A phenylalanine in a loop, flanked by leucines and a proline, marks this site on the AFG2-interacting ribosome maturation factor from frogs and toads (Anura). Neighboring helices add both nonpolar and polar side chains.

Target sequence: MSEKPAFVSVQQSLRKSFDAIEPLHEEWNNTLLECNPHLTSLSNLAEQLQACQRVLFKKTPLSSFINLQEHLRFKLQAAMEFNLEILNQKLSTLQRIRDSVSQVVGSVLYMYETSIEKIGLEAILERSSLCPSIADMLEWLQDIEKHYRNQYLQRKLLLQVCGGHLSDIQALPQSWAKQRDAASSKQQHVEDILLSVSFFRMST

Starting 65-residue minibinder: MSRKRESGWVWTEEELERIVDKAEALFSELLDAEGVSPRNKRVLLELLREDFREKLRAGAKPRFA

Predicted starting complex, target first:
């Protein structure tokens, strides 16, 4: 109590940071779920466009309508662009969440850096049965920030491929899911961190 | 009740829908021949119906009408 006002200030900064990250993590997951119907629509539209391209209109009475196949292709492409625009809006939301996490982590690191000489290294490393050390929690915040930074980059790169080949667009739901699966251990680590700090967060 | 005007053919709504139904039936057969899934077929048929209605309202006359 009388020993370290700076120690208490860093602890409160850590509590505020984890309190801010939990709803951002929830919003991140919900935003990813909202992408799924648009990814499915893109894959379906790509299949429909390929089916339209395979039809031999020239051997049918439909050939008398000039540009029918081109008009159908245009409408399918416009629908694909609409779904891509929505996915890009979701990507912007993910970018905002990444930036918010980075700002929160940066604020805690700044508080720590300005307080370390008052607190001392021994106190920063100290653990108890129910509370992680300040060092543990700072490392965990950096792990969380790295996770969101990497995940945003990978999702952004996947959506950039949609300006390319139709086959890449058809495969987009699978590529998206593969990235989710490849990140599953890091996602679990973030959730484990949030559980591990829950007693610390509730103790004031 | 259809008739030609200076800007193209004028179709009644009943004539228009009958022509659209014929176009849909033709396209449905083509899509079936390509093995298109029922879901994708429904979407493509609706797009074709929309396109035909637009063209017919603008005065077009398909050869099968």
């Amino acid at each position: 109590m009388s020993e370290k006002p700076a120690f208490v200030s860093v602890q409160q900064s850590l509590r505020k940071s984890f309190d801010a990250i939990e709803p951002l993590h929830e919003e991140w997951n919900n935003t990813l779920l909202e992408c799924n119907p648009h990814l499915t629509s893109l894959s379906n539209l790509a299949e429909q466009l390929q089916a339209c391209q395979r039809v031999l209109f020239k051997k049918t009475p439909l050939s008398s309508f000039i540009n029918l196949q081109e008009h159908l292709r245009f409408k399918l492409q416009a629908a694909m662009e609409f779904n891509l625009e929505i996915l890009n809006q979701k990507l912007s939301t993910l970018q905002r969440i990444r930036d918010s996490v980075s700002q929160v982590v940066g604020s805690v690191l700044y508080m720590y850096e300005t307080s370390i000489e008052k607190i001392g290294l021994e106190a920063i490393l100290e653990r108890s049965s129910l509370c992680p050390s300040i060092a543990d929690m700072l490392e965990w915040l950096q792990d969380i920030e790295k996770h969101y930074r990497n995940q945003y980059l990978q999702r952004k790169l996947l959506l950039q491929v949609c300006g390319g080949h139709l086959s890449d667009i058809q495969a987009l739901p699978q590529s998206w899911a593969k990235q989710r699966d490849a990140a599953s251990s890091k996602q679990q680590h973030v959730e484990d961190i949030l559980l591990s700090v829950s007693f610390f967060r509730m103790s004031t | 009740m259809s008739r030609k005007r200076e800007s193209g053919w004028v179709w009644t709504e009943e004539e228009l829908e009958r022509i659209v139904d014929k176009a849909e039936a033709l396209f449905s057969e083509l899509l079936d021949a390509e093995g298109v899934s029922p879901r994708n077929k429904r979407v493509l048929l609706e797009l074709l119906r929309e396109d035909f209605r637009e063209k017919l309202r603008a005065g077009a006359k398909p050869r099968f009408a």

All structures and effects on binding here are computed, not measured, and reflect a prediction model's judgment of the interface. Each step makes one swap in the incumbent, the best design so far.

## Step 1: position 64

Q: What does isoleucine in place of Phe64, in a binder loop, do?

A: The predicted effect is negative. Phe64 rests against target Pro61, whereas the variant has no reliably modelled pose. A flat ring may suit the proline better than a branched chain does.

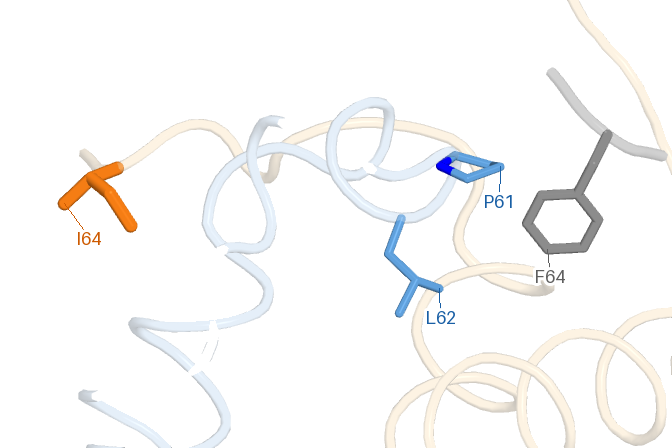
Isoleucine (orange) in place of Phe64 (gray), overlaid on the incumbent's pose, with target Pro61 and Leu62 (blue). Here and below, any dashes link polar atoms that lie close in one sampled model; the text follows the consensus of the predictions, so the two can differ.

## Step 2: position 55

Q: How does methionine in place of Lys55, in the binder's second helix, fare?

A: It ranks about level, so the incumbent stays. Lysine touches target Phe65 and hydrogen-bonds to His71; methionine lies against target Leu68 and His71. Binder Asp51 gains packing with target His71 and Lys75, while binder Phe27 and Phe52 lose target Leu62. These changes may cancel.

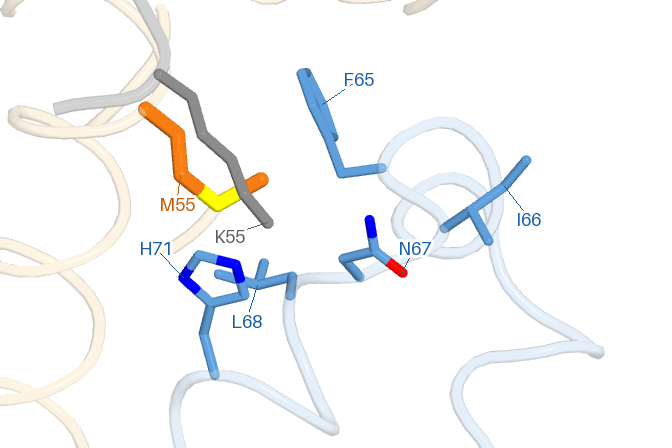
Methionine in place of Lys55, with target Phe65, Leu68 and His71.

## Step 3: position 52

Q: What follows from tyrosine in place of Phe52, in the same helix?

A: The modelled interface deteriorates. Phe52 nestles among target Leu62, Phe65 and Leu68, and the variant cannot be placed with confidence. This nonpolar patch may offer a hydroxyl neither room nor a partner.

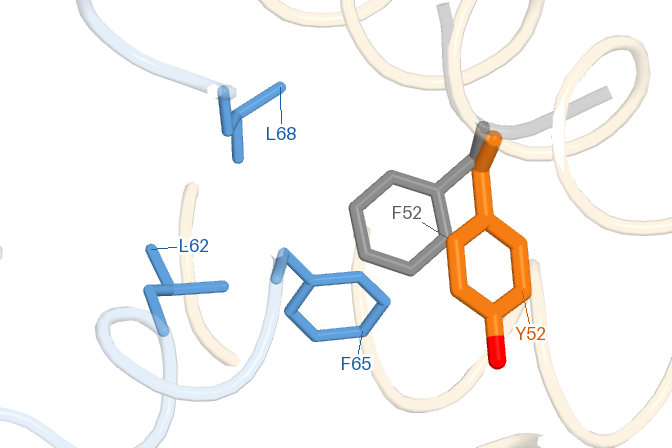
Tyrosine in place of Phe52, with target Leu62, Phe65 and Leu68.

## Step 4: position 27

Q: What about arginine in place of Phe27, in the binder's first helix?

A: The swap is expected to reduce affinity. Phe27 contacts target Val55, Phe57, Leu62 and Leu72; with arginine, the pose becomes uncertain. Burying a charge among these oily residues is probably costly.

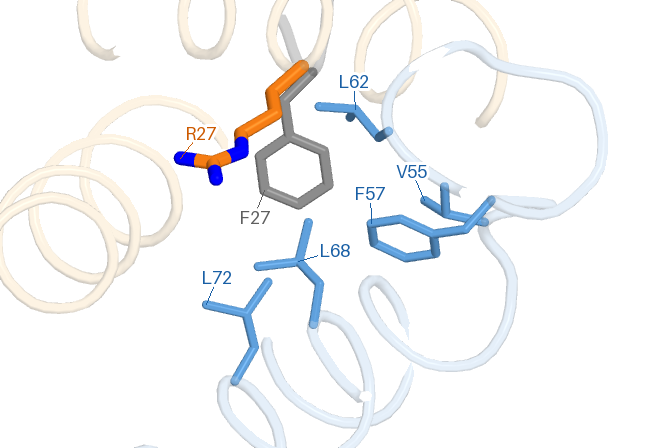
Arginine in place of Phe27, overlaid on the incumbent's pose, with target Val55, Phe57, Leu62 and Leu72.

## Step 5: position 36

Q: How does tyrosine in place of Val36, in the loop between the binder's helices, compare?

A: It ranks lower. Valine sits against target Ala51, and no dependable pose emerges with tyrosine. A large ring may not fit so close to the target helix.

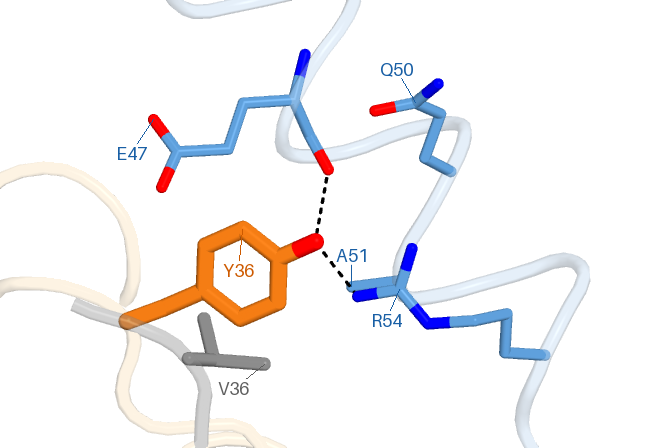
Tyrosine in place of Val36, with target Glu47, Ala51 and Arg54.

## Step 6: position 52

Q: What does arginine in place of Phe52 do in the binder's second helix?

A: It is computed to be unfavorable. The phenylalanine faces target Leu62, Phe65 and Leu68, and the variant has no convincing pose. Like tyrosine, arginine may be too long or too polar here.

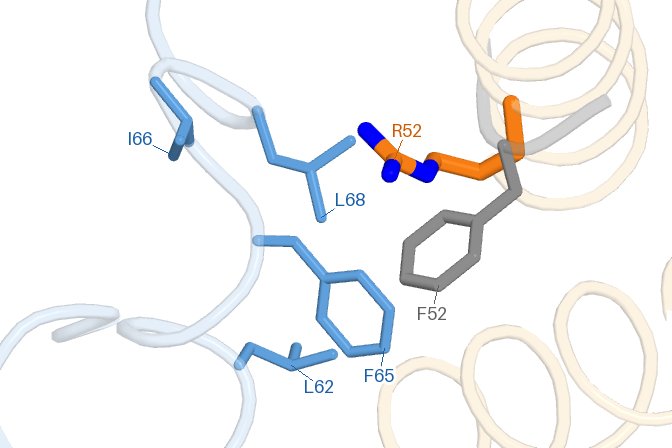
Arginine in place of Phe52, with target Leu62, Phe65 and Leu68.

## Step 7: position 23

Q: What happens with tyrosine in place of Ala23, in the binder's first helix?

A: The predicted effect is negative. Alanine only grazes target Leu62, and tyrosine leaves the binder's placement in doubt. Light contact need not mean spare room, and the ring may crowd the target loop.

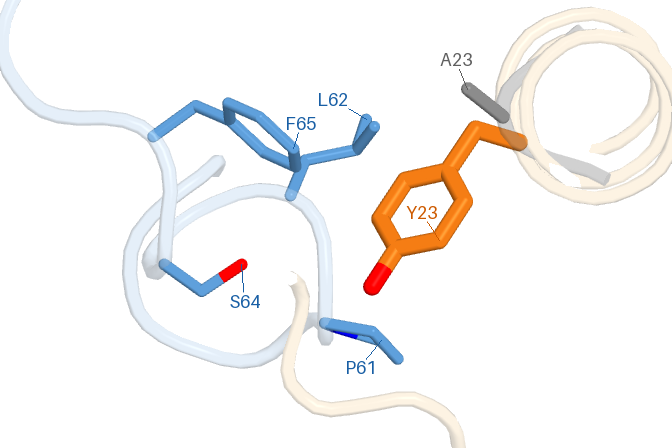
Tyrosine in place of Ala23, with target Pro61, Leu62 and Phe65.

## Step 8: position 26

Q: How does isoleucine in place of Leu26, also in the first helix, fare?

A: The modelled interface improves, and the variant becomes the incumbent. Both side chains meet target Pro61 and Leu62, so the contacts do not explain the gain. Branching nearer the backbone may give a snugger fit.

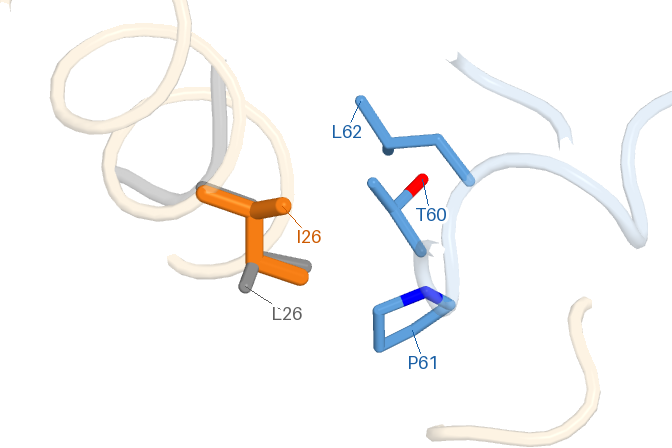
Isoleucine in place of Leu26, with target Thr60, Pro61 and Leu62.

## Step 9: position 51

Q: What follows from tyrosine in place of Asp51, in the binder's second helix?

A: The swap is expected to enhance affinity greatly and is carried forward. In the incumbent, aspartate touches target Leu68 and His71, hydrogen-bonding to the latter. Tyrosine gives up that bond but keeps both neighbors and reaches target Phe65. A ring probably covers this largely nonpolar surface better than a short, charged group.

Nearby contacts shift too. Binder Leu47 gains target Lys75 and binder Phe64 gains target Phe65, while binder Lys55 loses Phe65 and binder Phe52 loses target Leu62 and Leu68.

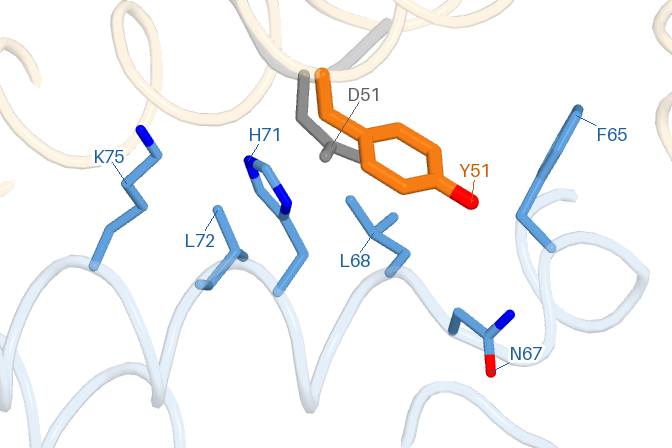
Tyrosine in place of Asp51, with target Phe65, Leu68 and His71.

## Step 10: position 52

Q: What about alanine in place of Phe52, the next binder residue along?

A: The predicted effect is positive, giving a new incumbent. Beside Tyr51, Phe52 contacts only target Phe65, and alanine preserves that contact. Farther away, binder Ser37 gains hydrogen bonds to target Glu47, and binder Asn40 meets target Asn44. Less bulk may let the binder settle more closely, consistent with the poorer showing of tyrosine and arginine here.

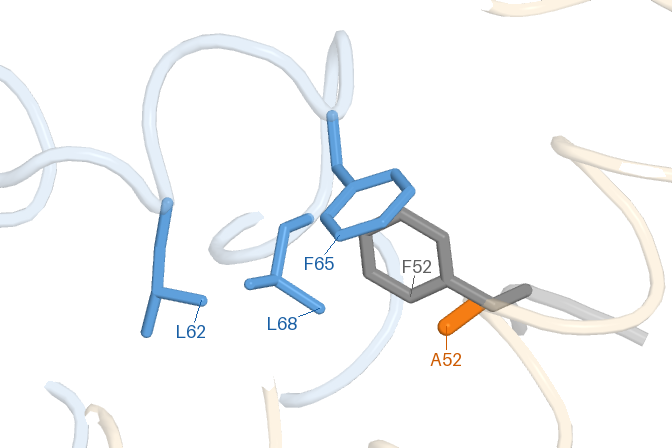
Alanine in place of Phe52, with target Leu62, Phe65 and Leu68.

## Step 11: position 51

Q: How does valine in place of the binder's Tyr51 compare?

A: It ranks lower, so tyrosine stays. Tyrosine lies against target Phe65, Leu68 and His71 and now hydrogen-bonds to the Ile66 backbone. Valine touches target Leu68, His71, Leu72 and Lys75 but misses Phe65 and Ile66.

Binder Leu48, Glu50 and Glu54 gain contacts with the target helix, while binder Phe27 loses target Leu72 and binder Ser37 loses its bonds to target Glu47. Reaching the target loop, which aspartate also fails to do, seems to matter more than those gains.

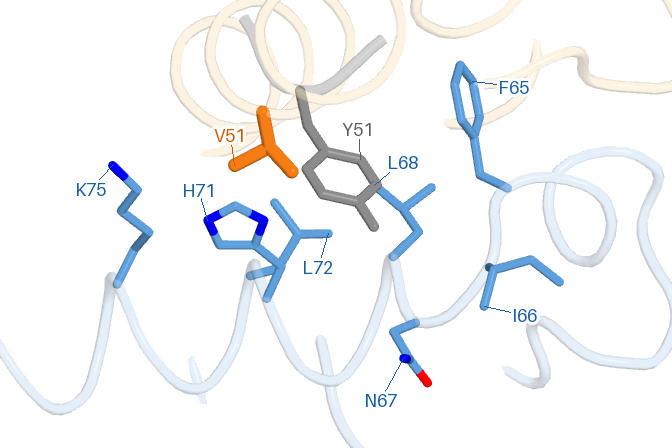
Valine in place of Tyr51, with target Phe65, Ile66, Leu68, His71 and Lys75.

## Step 12: position 47

Q: What does tryptophan in place of Leu47, in the binder's second helix, do?

A: The swap is computed to be unfavorable. Leucine touches target Leu72; tryptophan also covers target Lys75 and Leu76, but binder Ser37 loses a hydrogen bond to target Glu47. The bulky ring may nudge the binder out of position despite its broader contact.

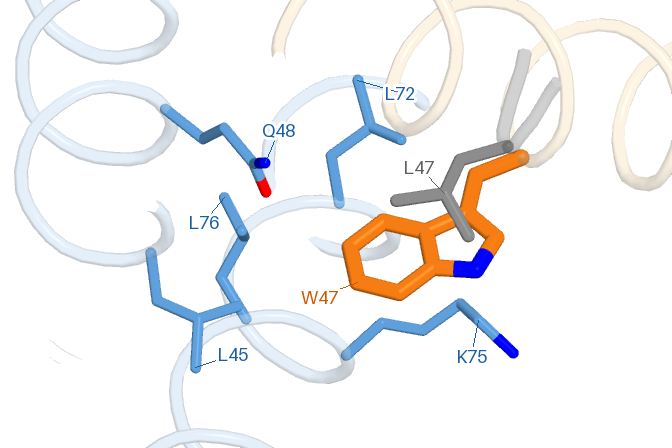
Tryptophan in place of Leu47, with target Leu72, Lys75 and Leu76.

## Step 13: position 43

Q: What happens with glutamate in place of Val43, earlier in that helix?

A: The predicted effect is roughly neutral, and valine stays. Packing against target Gln48 gives way to a hydrogen bond with it. Binder Ser37 loses a bond to target Glu47, and binder Tyr51 loses target Phe65, possibly offsetting any benefit.

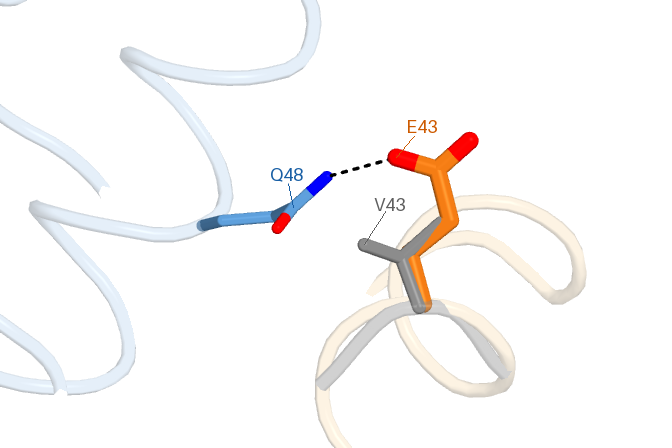
Glutamate in place of Val43, with target Gln48.

## Step 14: position 27

Q: How does tyrosine in place of Phe27, in the binder's first helix, fare?

A: The modelled interface deteriorates. Tyrosine keeps target Phe57, Leu62 and Leu72 and adds Val55, yet binder Ser37 loses its bonds to target Glu47, and binder Asn40 loses target Asn44. Accommodating a hydroxyl in this nonpolar pocket may shift the binder.

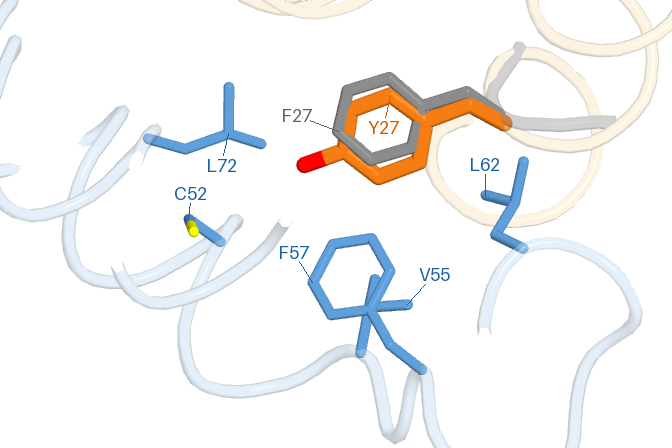
Tyrosine in place of Phe27, with target Val55, Phe57, Leu62 and Leu72.

## Step 15: position 27

Q: What about isoleucine in place of the binder's Phe27?

A: It is expected to reduce affinity sharply. Phenylalanine spans target Phe57, Leu62 and Leu72, whereas the variant yields no trustworthy pose. Being nonpolar is apparently not enough; the pocket seems to need the ring's reach and shape.

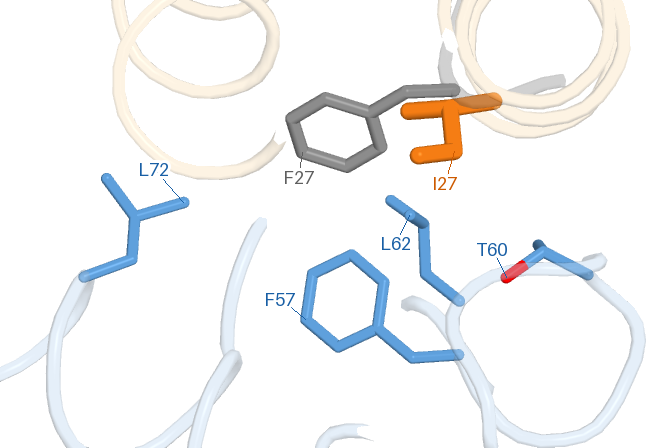
Isoleucine in place of Phe27, with target Phe57, Leu62 and Leu72.

## Step 16: position 43

Q: What follows from glutamine in place of Val43, in the binder's second helix?

A: Predicted affinity is essentially unchanged, and the incumbent stays. Like glutamate, glutamine trades packing against target Gln48 for a hydrogen bond, suggesting that either interaction serves.

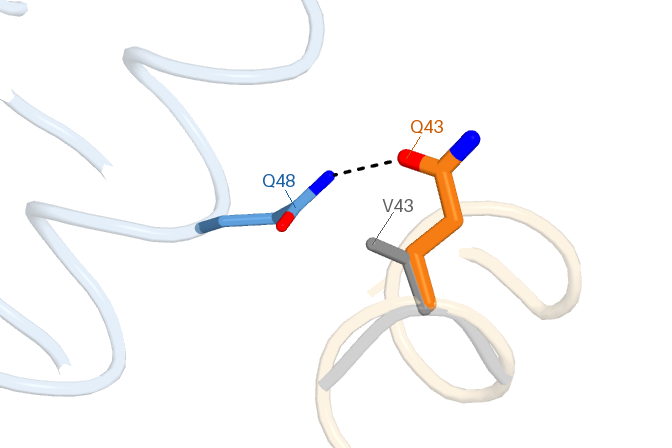
Glutamine in place of Val43, with target Gln48.

## What the target wants

The best design carries isoleucine in place of Leu26, tyrosine in place of Asp51 and alanine in place of Phe52. It ranks far higher than the start, and its interface is predicted with confidence.

Final sequence: MSRKRESGWVWTEEELERIVDKAEAIFSELLDAEGVSPRNKRVLLELLREYAREKLRAGAKPRFA

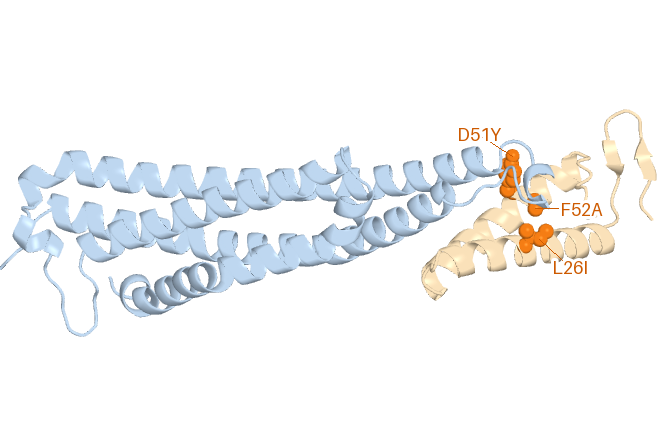
The final complex, with the target pale blue, the binder pale orange and side chains that differ from the start as orange spheres.

The predictions favor two aromatic anchors on the binder: phenylalanine at 27, against target Phe57, Leu62 and Leu72, and tyrosine at 51, spanning target Phe65, Leu68 and His71 and bonding to the Ile66 backbone. Around them, they favor binder Ile26 and Phe64 against target Pro61 and, at least alongside Tyr51, a small alanine at 52. Binder Ser37 and Asn40 supply hydrogen bonds at the polar edge formed by target Glu47 and Gln48, though no swap tests them directly. Binder position 43 tolerates glutamate or glutamine, and 55 tolerates methionine.

The predictions disfavor large rings at binder positions 23, 36 and 47, long polar side chains at 27 and 52, and small branched replacements for the rings at 27, 51 and 64. Matching the shape and polarity of each patch appears to matter more than touching additional target residues.